The target is an antibiotic biosynthesis monooxygenase from Actinomycetota.

Target sequence: MIVVTEHRAGDDFLAPATQLLEVLAAAEGFISGQVGRSPDEPDIWIVSTRWRDVGSMRRGFGSFDAKVAAAPVMLSASDRVSAYEVLVQATPGELVDRSSDRA

Starting binder sequence: SEEEQFERGIRNWLEFLLEFSDDDDDELDRFIEALFGKLSLDTLRSIVEYGEYFIENGLIDESKEDQLEKFIERLSEALEKAN

Folding the sequences together gives this model.
Amino acid sequence: MIVVTEHRAGDDFLAPATQLLEVLAAAEGFISGQVGRSPDEPDIWIVSTRWRDVGSMRRGFGSFDAKVAAAPVMLSASDRVSAYEVLVQATPGELVDRSSDRA
Amino acid sequence: SEEEQFERGIRNWLEFLLEFSDDDDDELDRFIEALFGKLSLDTLRSIVEYGEYFIENGLIDESKEDQLEKFIERLSEALEKAN
């Protein structure tokens, strides 16, 4: 599972977004996460997380500590939280079709 | 505009909470108390104002309106005690 949000905010976004990732990174089933910033539009940010499955993602975001940490982050969100199934995954020299994990 | 973006942010955050929260009264009161440590009083007041507006105008999923009303009422009560 991939969860992505886009945000419009000043430089003070990085601290709360980092804290949210720290809380989420302690959750069972968390794989990775990133806070990114557009180089061309420096008030545009992205928070991206990857999870083992829907259940781990929902328990991670639904935890008390995550909901508290998410408050100052989500108030700048440009759109609702969106979650996506990983259907294809690639690493250097490898391409994995993950749609079979759902069938 | 900045006001439209702020309203959208409040809506997006409230929808996130409704998506990922259970209807647990004890956790709700602790959560609201924790919000005072994360958000300004002005932001918390705006959340109540926009939350009431969304409910009154049917802008939130009907299946979630009761949960949102409960949250907004508890937050509004907490803000009155903070005054």

All structures and effects described here are computed by a structural model: plausible, but unverified by experiment.

## Trial 1: Positions 8 and 10

R8Q/I10V leaves predicted affinity essentially unchanged. In the binder's first helix, position 8 only grazes target A77 and S78, and position 10 target L75, before and after. Binder I47 gains contact with L75, while binder Q5 stops resting on target R8. The starting design remains the reference.

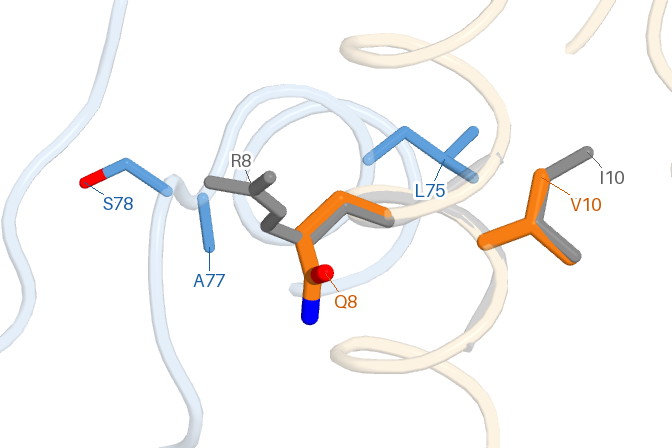
R8Q/I10V beside target L75, A77 and S78, with old side chains gray, new ones orange and target residues blue. These views use one predicted model apiece and draw its polar contacts as dashes; some don't hold up in repeat predictions, and the text doesn't count them.

## Trial 2: Positions 16 and 21

With F16H/S21T, predicted affinity decreases. Binder F16, in helix 1, lies against target F61, K67, A70, M74 and V81, a largely nonpolar patch. The more polar histidine loses K67 and A70, and threonine in the following loop gives up serine's hydrogen bond to K67. Either loss could matter.

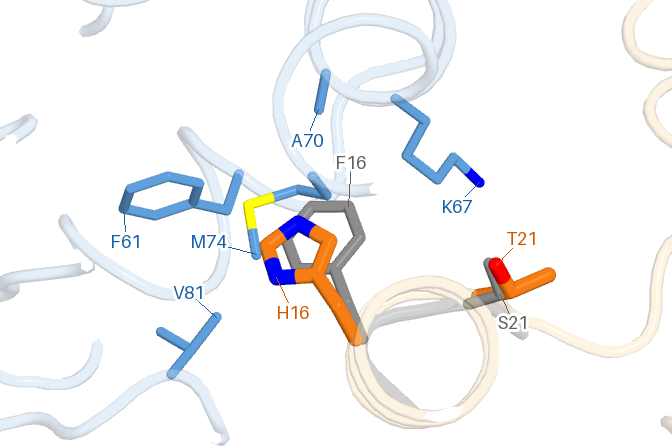
F16H/S21T with target F61, K67, A70, M74 and V81.

## Trial 3: Positions 16 and 35

F16N/L35F decreases predicted affinity sharply. Asparagine hydrogen-bonds to the target K67 backbone but supplies none of the ring's packing, and binder N12 loses its bonds to target A77 and D79. F35, in helix 2, adds contact with target V68 and A71, apparently too little to compensate.

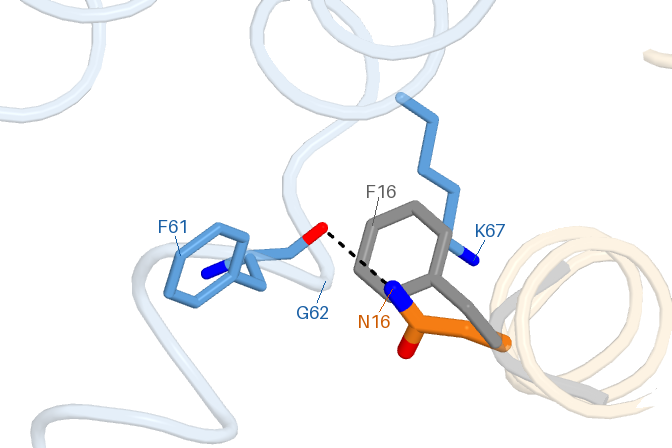
F16N near target F61, G62 and K67, with the old binder laid onto the new pose.

## Trial 4: Positions 16, 17 and 19

Predicted affinity decreases steeply with F16L/L17V/E19L. Leucine retains only target F61 from the patch F16 covered, suggesting that hydrophobicity alone is insufficient there. V17 trades packing against target K67 for a backbone hydrogen bond. L19 touches target R58 but loses glutamate's salt bridge and hydrogen bond to it.

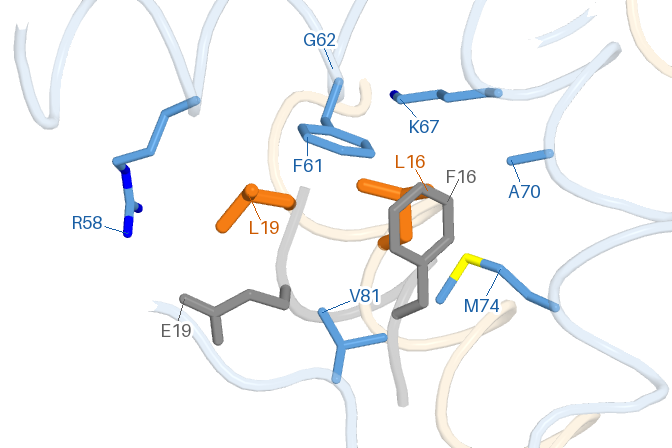
F16L and E19L with target R58, F61, G62, K67, A70, M74 and V81.

## Trial 5: Positions 12, 19 and 38

N12L/E19D/K38F brings a large decrease in predicted affinity. Binder N12 hydrogen-bonds to the target's loop backbone at A77, D79 and R80; leucine sits there without a polar group to do so. The shorter D19 loses the salt bridge to target R58. In helix 2, F38 adds nonpolar contact but forfeits the hydrogen bond to target Q19. Lost polar pairing is the likely cost.

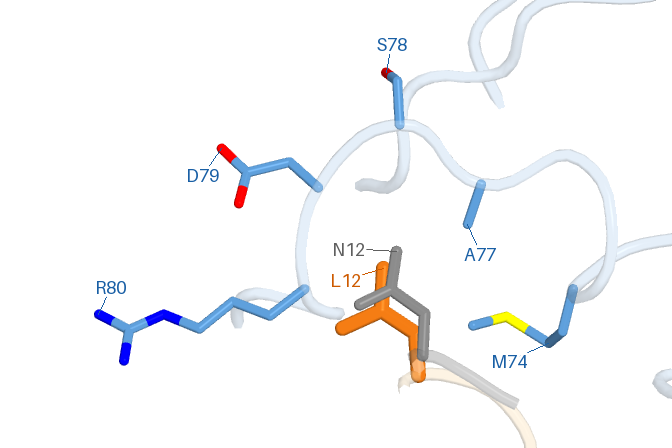
N12L beside target M74 and A77 through R80.

## Trial 6: Positions 12, 21 and 30

For N12H/S21V/R30A, predicted affinity decreases greatly. Histidine, although polar, reproduces none of asparagine's bonds to the target loop, so geometry probably matters. V21 has no hydroxyl to offer target K67. A30, in helix 2, still touches target F64.

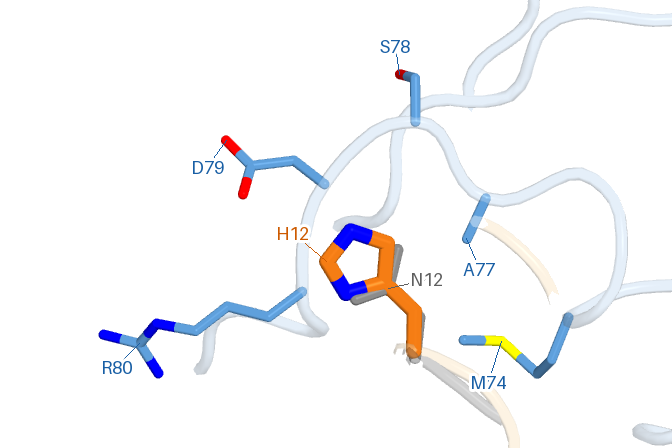
N12H beside target M74 and A77 through R80.

## Trial 7: Positions 9 and 12

G9F/N12E decreases predicted affinity substantially, and the model cannot place the binder reliably. In the reference, binder G9 just brushes target M74, L75 and A77, so a ring may not fit. Glutamate at 12 would lack asparagine's hydrogen-bond donor and bring negative charge near target D79. Neither explanation is tested alone.

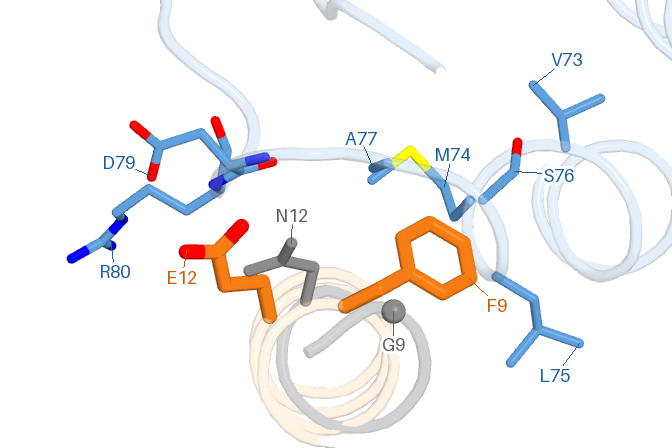
G9F/N12E laid onto the earlier design's pose, with target V73 through A77, D79 and R80.

## Trial 8: Positions 5, 8 and 10

Predicted affinity holds about level with Q5M/R8N/I10V. Binder M5 stays against target R8 but loses glutamine's hydrogen bond to its backbone, while binder N8 gains one to the target S78 backbone. V10 and I47 settle against target L75. These exchanges may offset each other, and the reference stands.

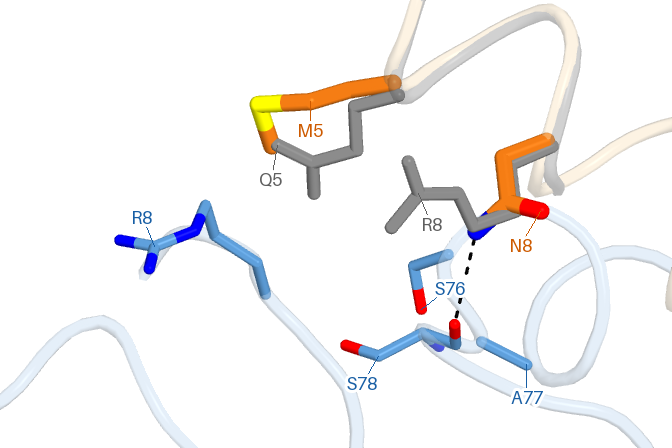
Q5M and R8N with target R8, S76, A77 and S78.

## Trial 9: Positions 13 and 15

With W13Y/E15I, predicted affinity increases. In helix 1, W13 lay against target A71, M74 and L75; tyrosine covers A70, A71 and M74 and hydrogen-bonds to the K67 backbone. Isoleucine rests against target R80, probably along its aliphatic stem, where glutamate hardly made contact. The gain comes despite losing the salt bridge from binder E19 to target R58, and cannot be assigned to either substitution. Both enter the new reference.

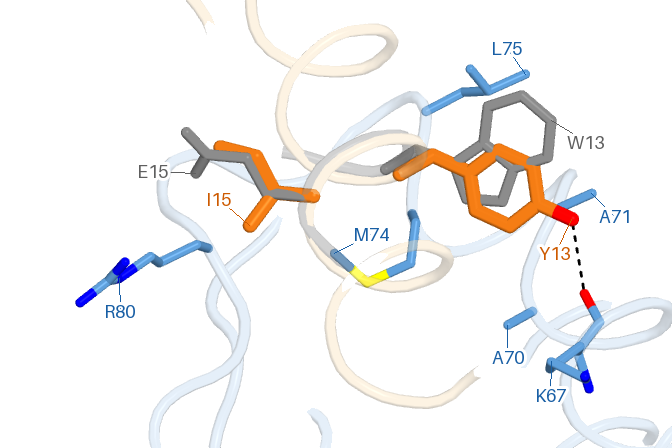
W13Y/E15I with target K67, A70, A71, M74, L75 and R80.

## Trial 10: Positions 16, 31 and 39

F16Y/F31L/L39Q decreases predicted affinity markedly. Y16 keeps the ring's contacts and adds hydrogen bonds to the target backbone at F61 and K67, though burying a hydroxyl can be costly. L31, in helix 2, loses target F64. In the loop after that helix, Q39 loses target P72 and L75, nonpolar partners better suited to leucine. The damage may therefore lie away from position 16.

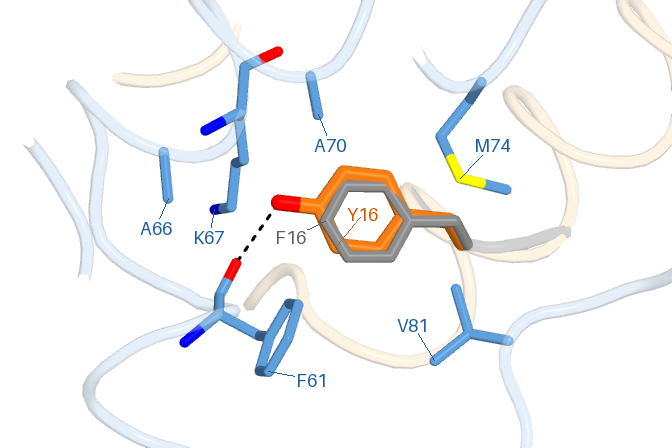
F16Y with target F61, A66, K67, A70, M74 and V81.

## Trial 11: Positions 10, 19 and 38

A large decrease in predicted affinity follows I10W/E19Y/K38H, with no dependable binding arrangement. In the reference, these binder positions meet target L75, R58, and Q19 with V68, respectively. Tryptophan may crowd L75 and histidine may fall short of Q19, but there are no new contacts to check.

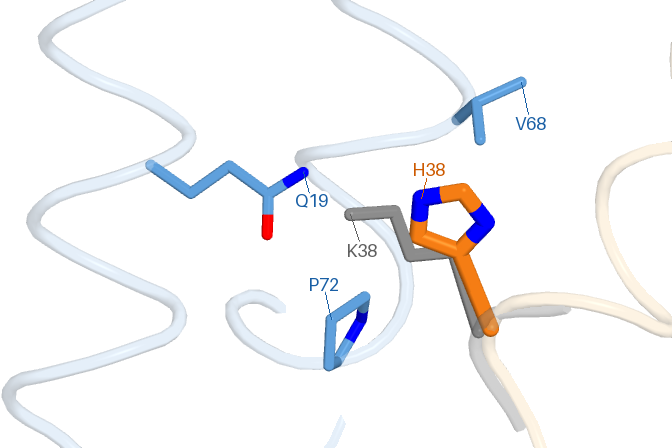
K38H with target Q19, V68 and P72.

## Trial 12: Positions 10 and 30

I10K/R30N decreases predicted affinity considerably. Lysine pulls away from target L75, which isoleucine touched, while N30 still meets target F64. These modest contact changes do not explain so large a drop. A charge beside a nonpolar patch, or asparagine's poor fit to a helix, could contribute.

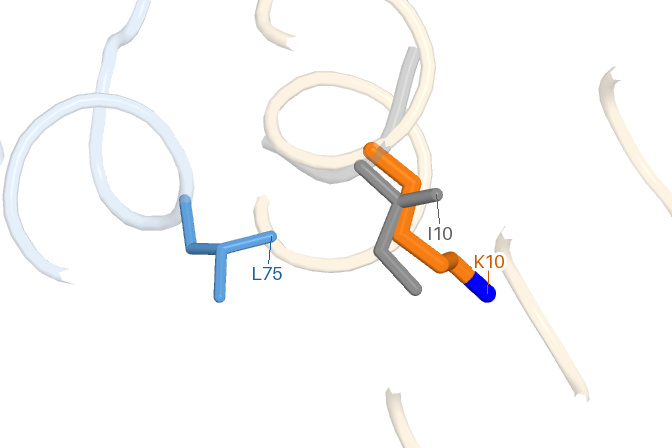
I10K beside target L75.

## Trial 13: Positions 17 and 39

Predicted affinity decreases drastically with L17K/L39R, and the complex has no trustworthy modelled structure. Binder L17 lay against target K67, and L39 against A71, P72 and L75. The substitutions would put positive charge beside a lysine and on a hydrophobic surface, both plausibly unfavorable.

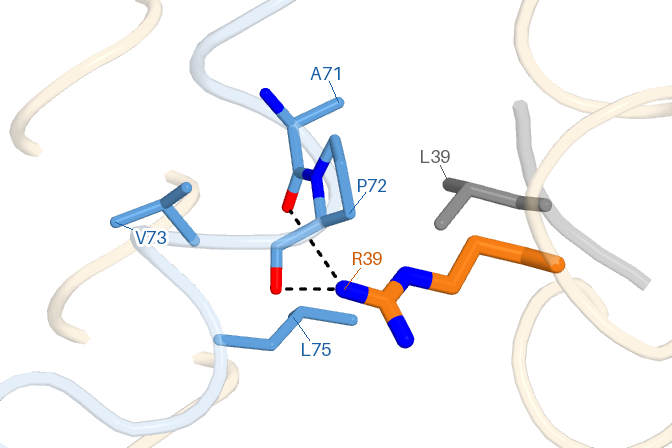
L39R with target A71, P72, V73 and L75.

## Trial 14: Positions 8, 17 and 31

R8N/L17Y/F31Y increases predicted affinity. Binder N8 replaces simple contact with target S78 by a hydrogen bond to its backbone. Y31 keeps target K67 and V68 but loses F64, and Y17 makes no lasting target contact. Elsewhere, binder Y13 reaches target L75, F16 regains M74, and E19 recovers its salt bridge to R58, although the N12–D79 and Y13–K67 hydrogen bonds disappear.

N8 made the same bond in trial 8 without a net gain, so the benefit may involve a broader reseating of the binder. All three substitutions are carried into the reference.

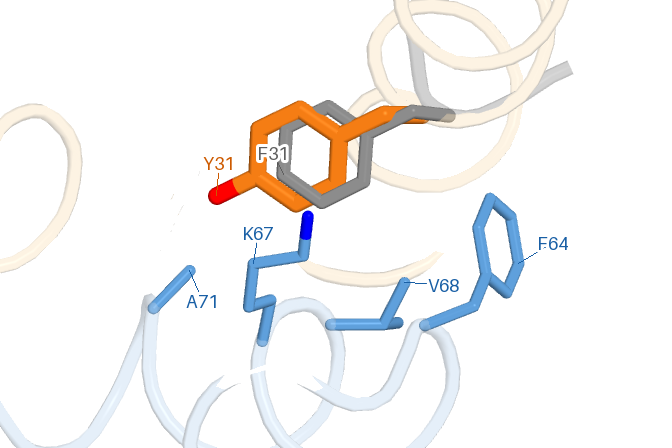
F31Y with target F64, K67, V68 and A71.

## Trial 15: Positions 20 and 31

With F20H/Y31E, predicted affinity decreases. F20, at the end of helix 1, covers target M57, R58 and F61; histidine keeps only F61, and neighboring E19 loses its bonds to R58. E31 forms a salt bridge with target K67 and touches F64 but gives up V68. The new charge pair apparently cannot make up for these losses.

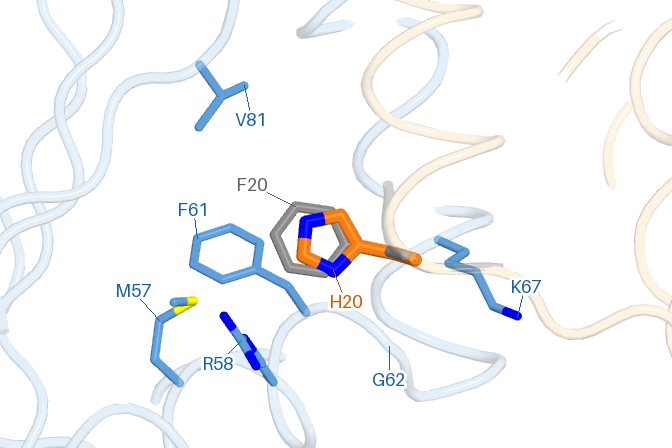
F20H with target M57, R58, F61, G62, K67 and V81.

## Trial 16: Positions 16 and 34

F16N/A34K causes a steep decrease in predicted affinity. N16 has no persistent target contact, and the hydrogen bonds from binder N8 to target S78 and from N12 to R80 are lost. K34, in helix 2, retains alanine's partners, target F64 and V68. As in trial 3, removing the ring is a likely cause.

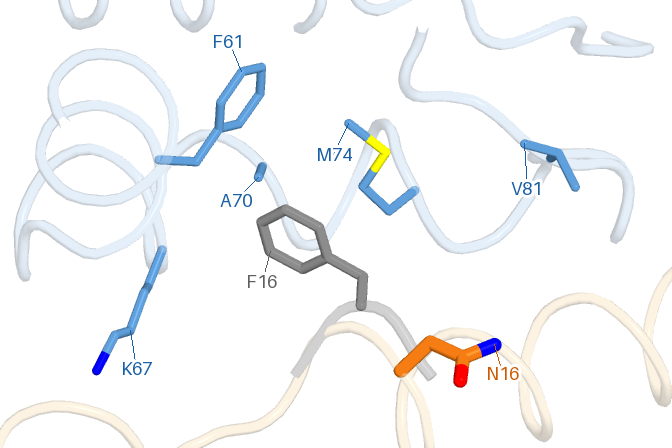
F16N with target F61, K67, A70, M74 and V81.

## Trial 17: Positions 13 and 43

Predicted affinity decreases with Y13A/T43S. Alanine still touches target M74 and L75 but cannot reach A71. Position 43, in helix 3, only skims L75 with either side chain, so the missing aromatic bulk at 13 is the likelier explanation.

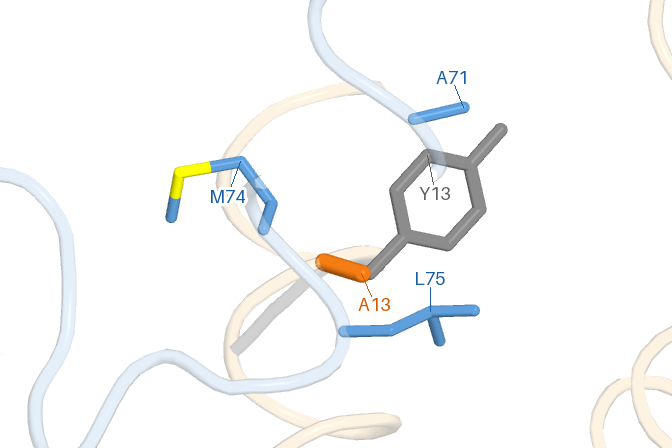
Y13A with target A71, M74 and L75.

## Trial 18: Positions 8 and 34

N8Y/A34I decreases predicted affinity sharply. Y8 leans on target S78 without asparagine's hydrogen bond. I34 meets target F64 and V68 as alanine did, but binder F16 and S21 lose target K67, and L39 loses A71. The larger side chains may be levering the binder out of position.

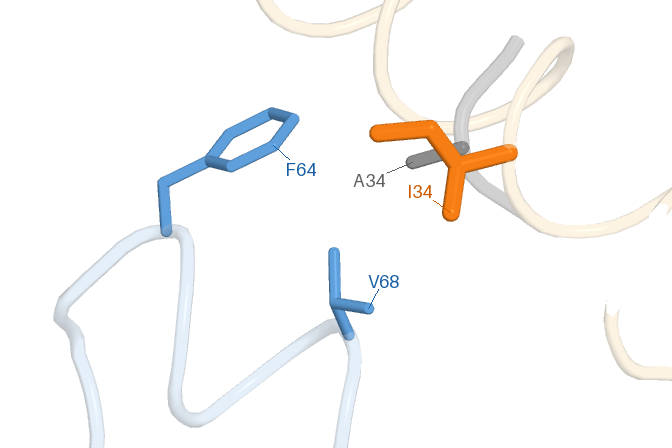
A34I with target F64 and V68.

## The resulting design

The best design is the reference from trial 14, R8N/W13Y/E15I/L17Y/F31Y relative to the start. Its predicted affinity is far higher, and its interface is modelled with confidence.

Final binder sequence: SEEEQFENGIRNYLIFYLEFSDDDDDELDRYIEALFGKLSLDTLRSIVEYGEYFIENGLIDESKEDQLEKFIERLSEALEKAN

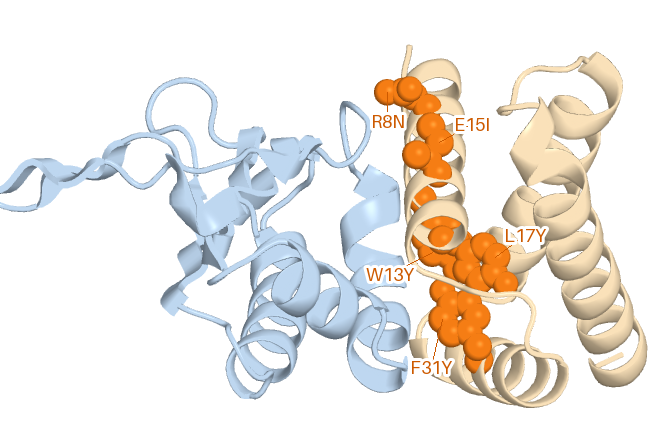
The final complex, with the target pale blue, the binder pale orange and side chains that differ from the start as orange spheres.

## What the target wants

The predictions favor an aromatic face on the binder's first helix: tyrosine at 13 against target A71, M74 and L75, phenylalanine at 16 against F61, K67, A70 and M74, and phenylalanine at 20 against M57, R58 and F61. Binder Y31 extends this surface over target K67 and V68, L39 covers A71, P72 and L75, and I15 rests on R80.

Around that core, they favor precisely placed polar groups. Asparagine at binder 12, supported by another at 8, bonds to the target's A77–R80 loop backbone. Binder E19 pairs with target R58, S21 and E27 with K67, and K38 with Q19. Positions 5 and 8 tolerate some variation, as does valine at 10.

The predictions disfavor replacing N12 or F16, shrinking the side chains at 13 or 20, adding bulk at 9 or 34, and placing charged or polar residues at 10 or 39. Every trial combines substitutions, so these preferences are inferences, best supported at 12 and 16, where several different replacements all accompany lower predicted affinity.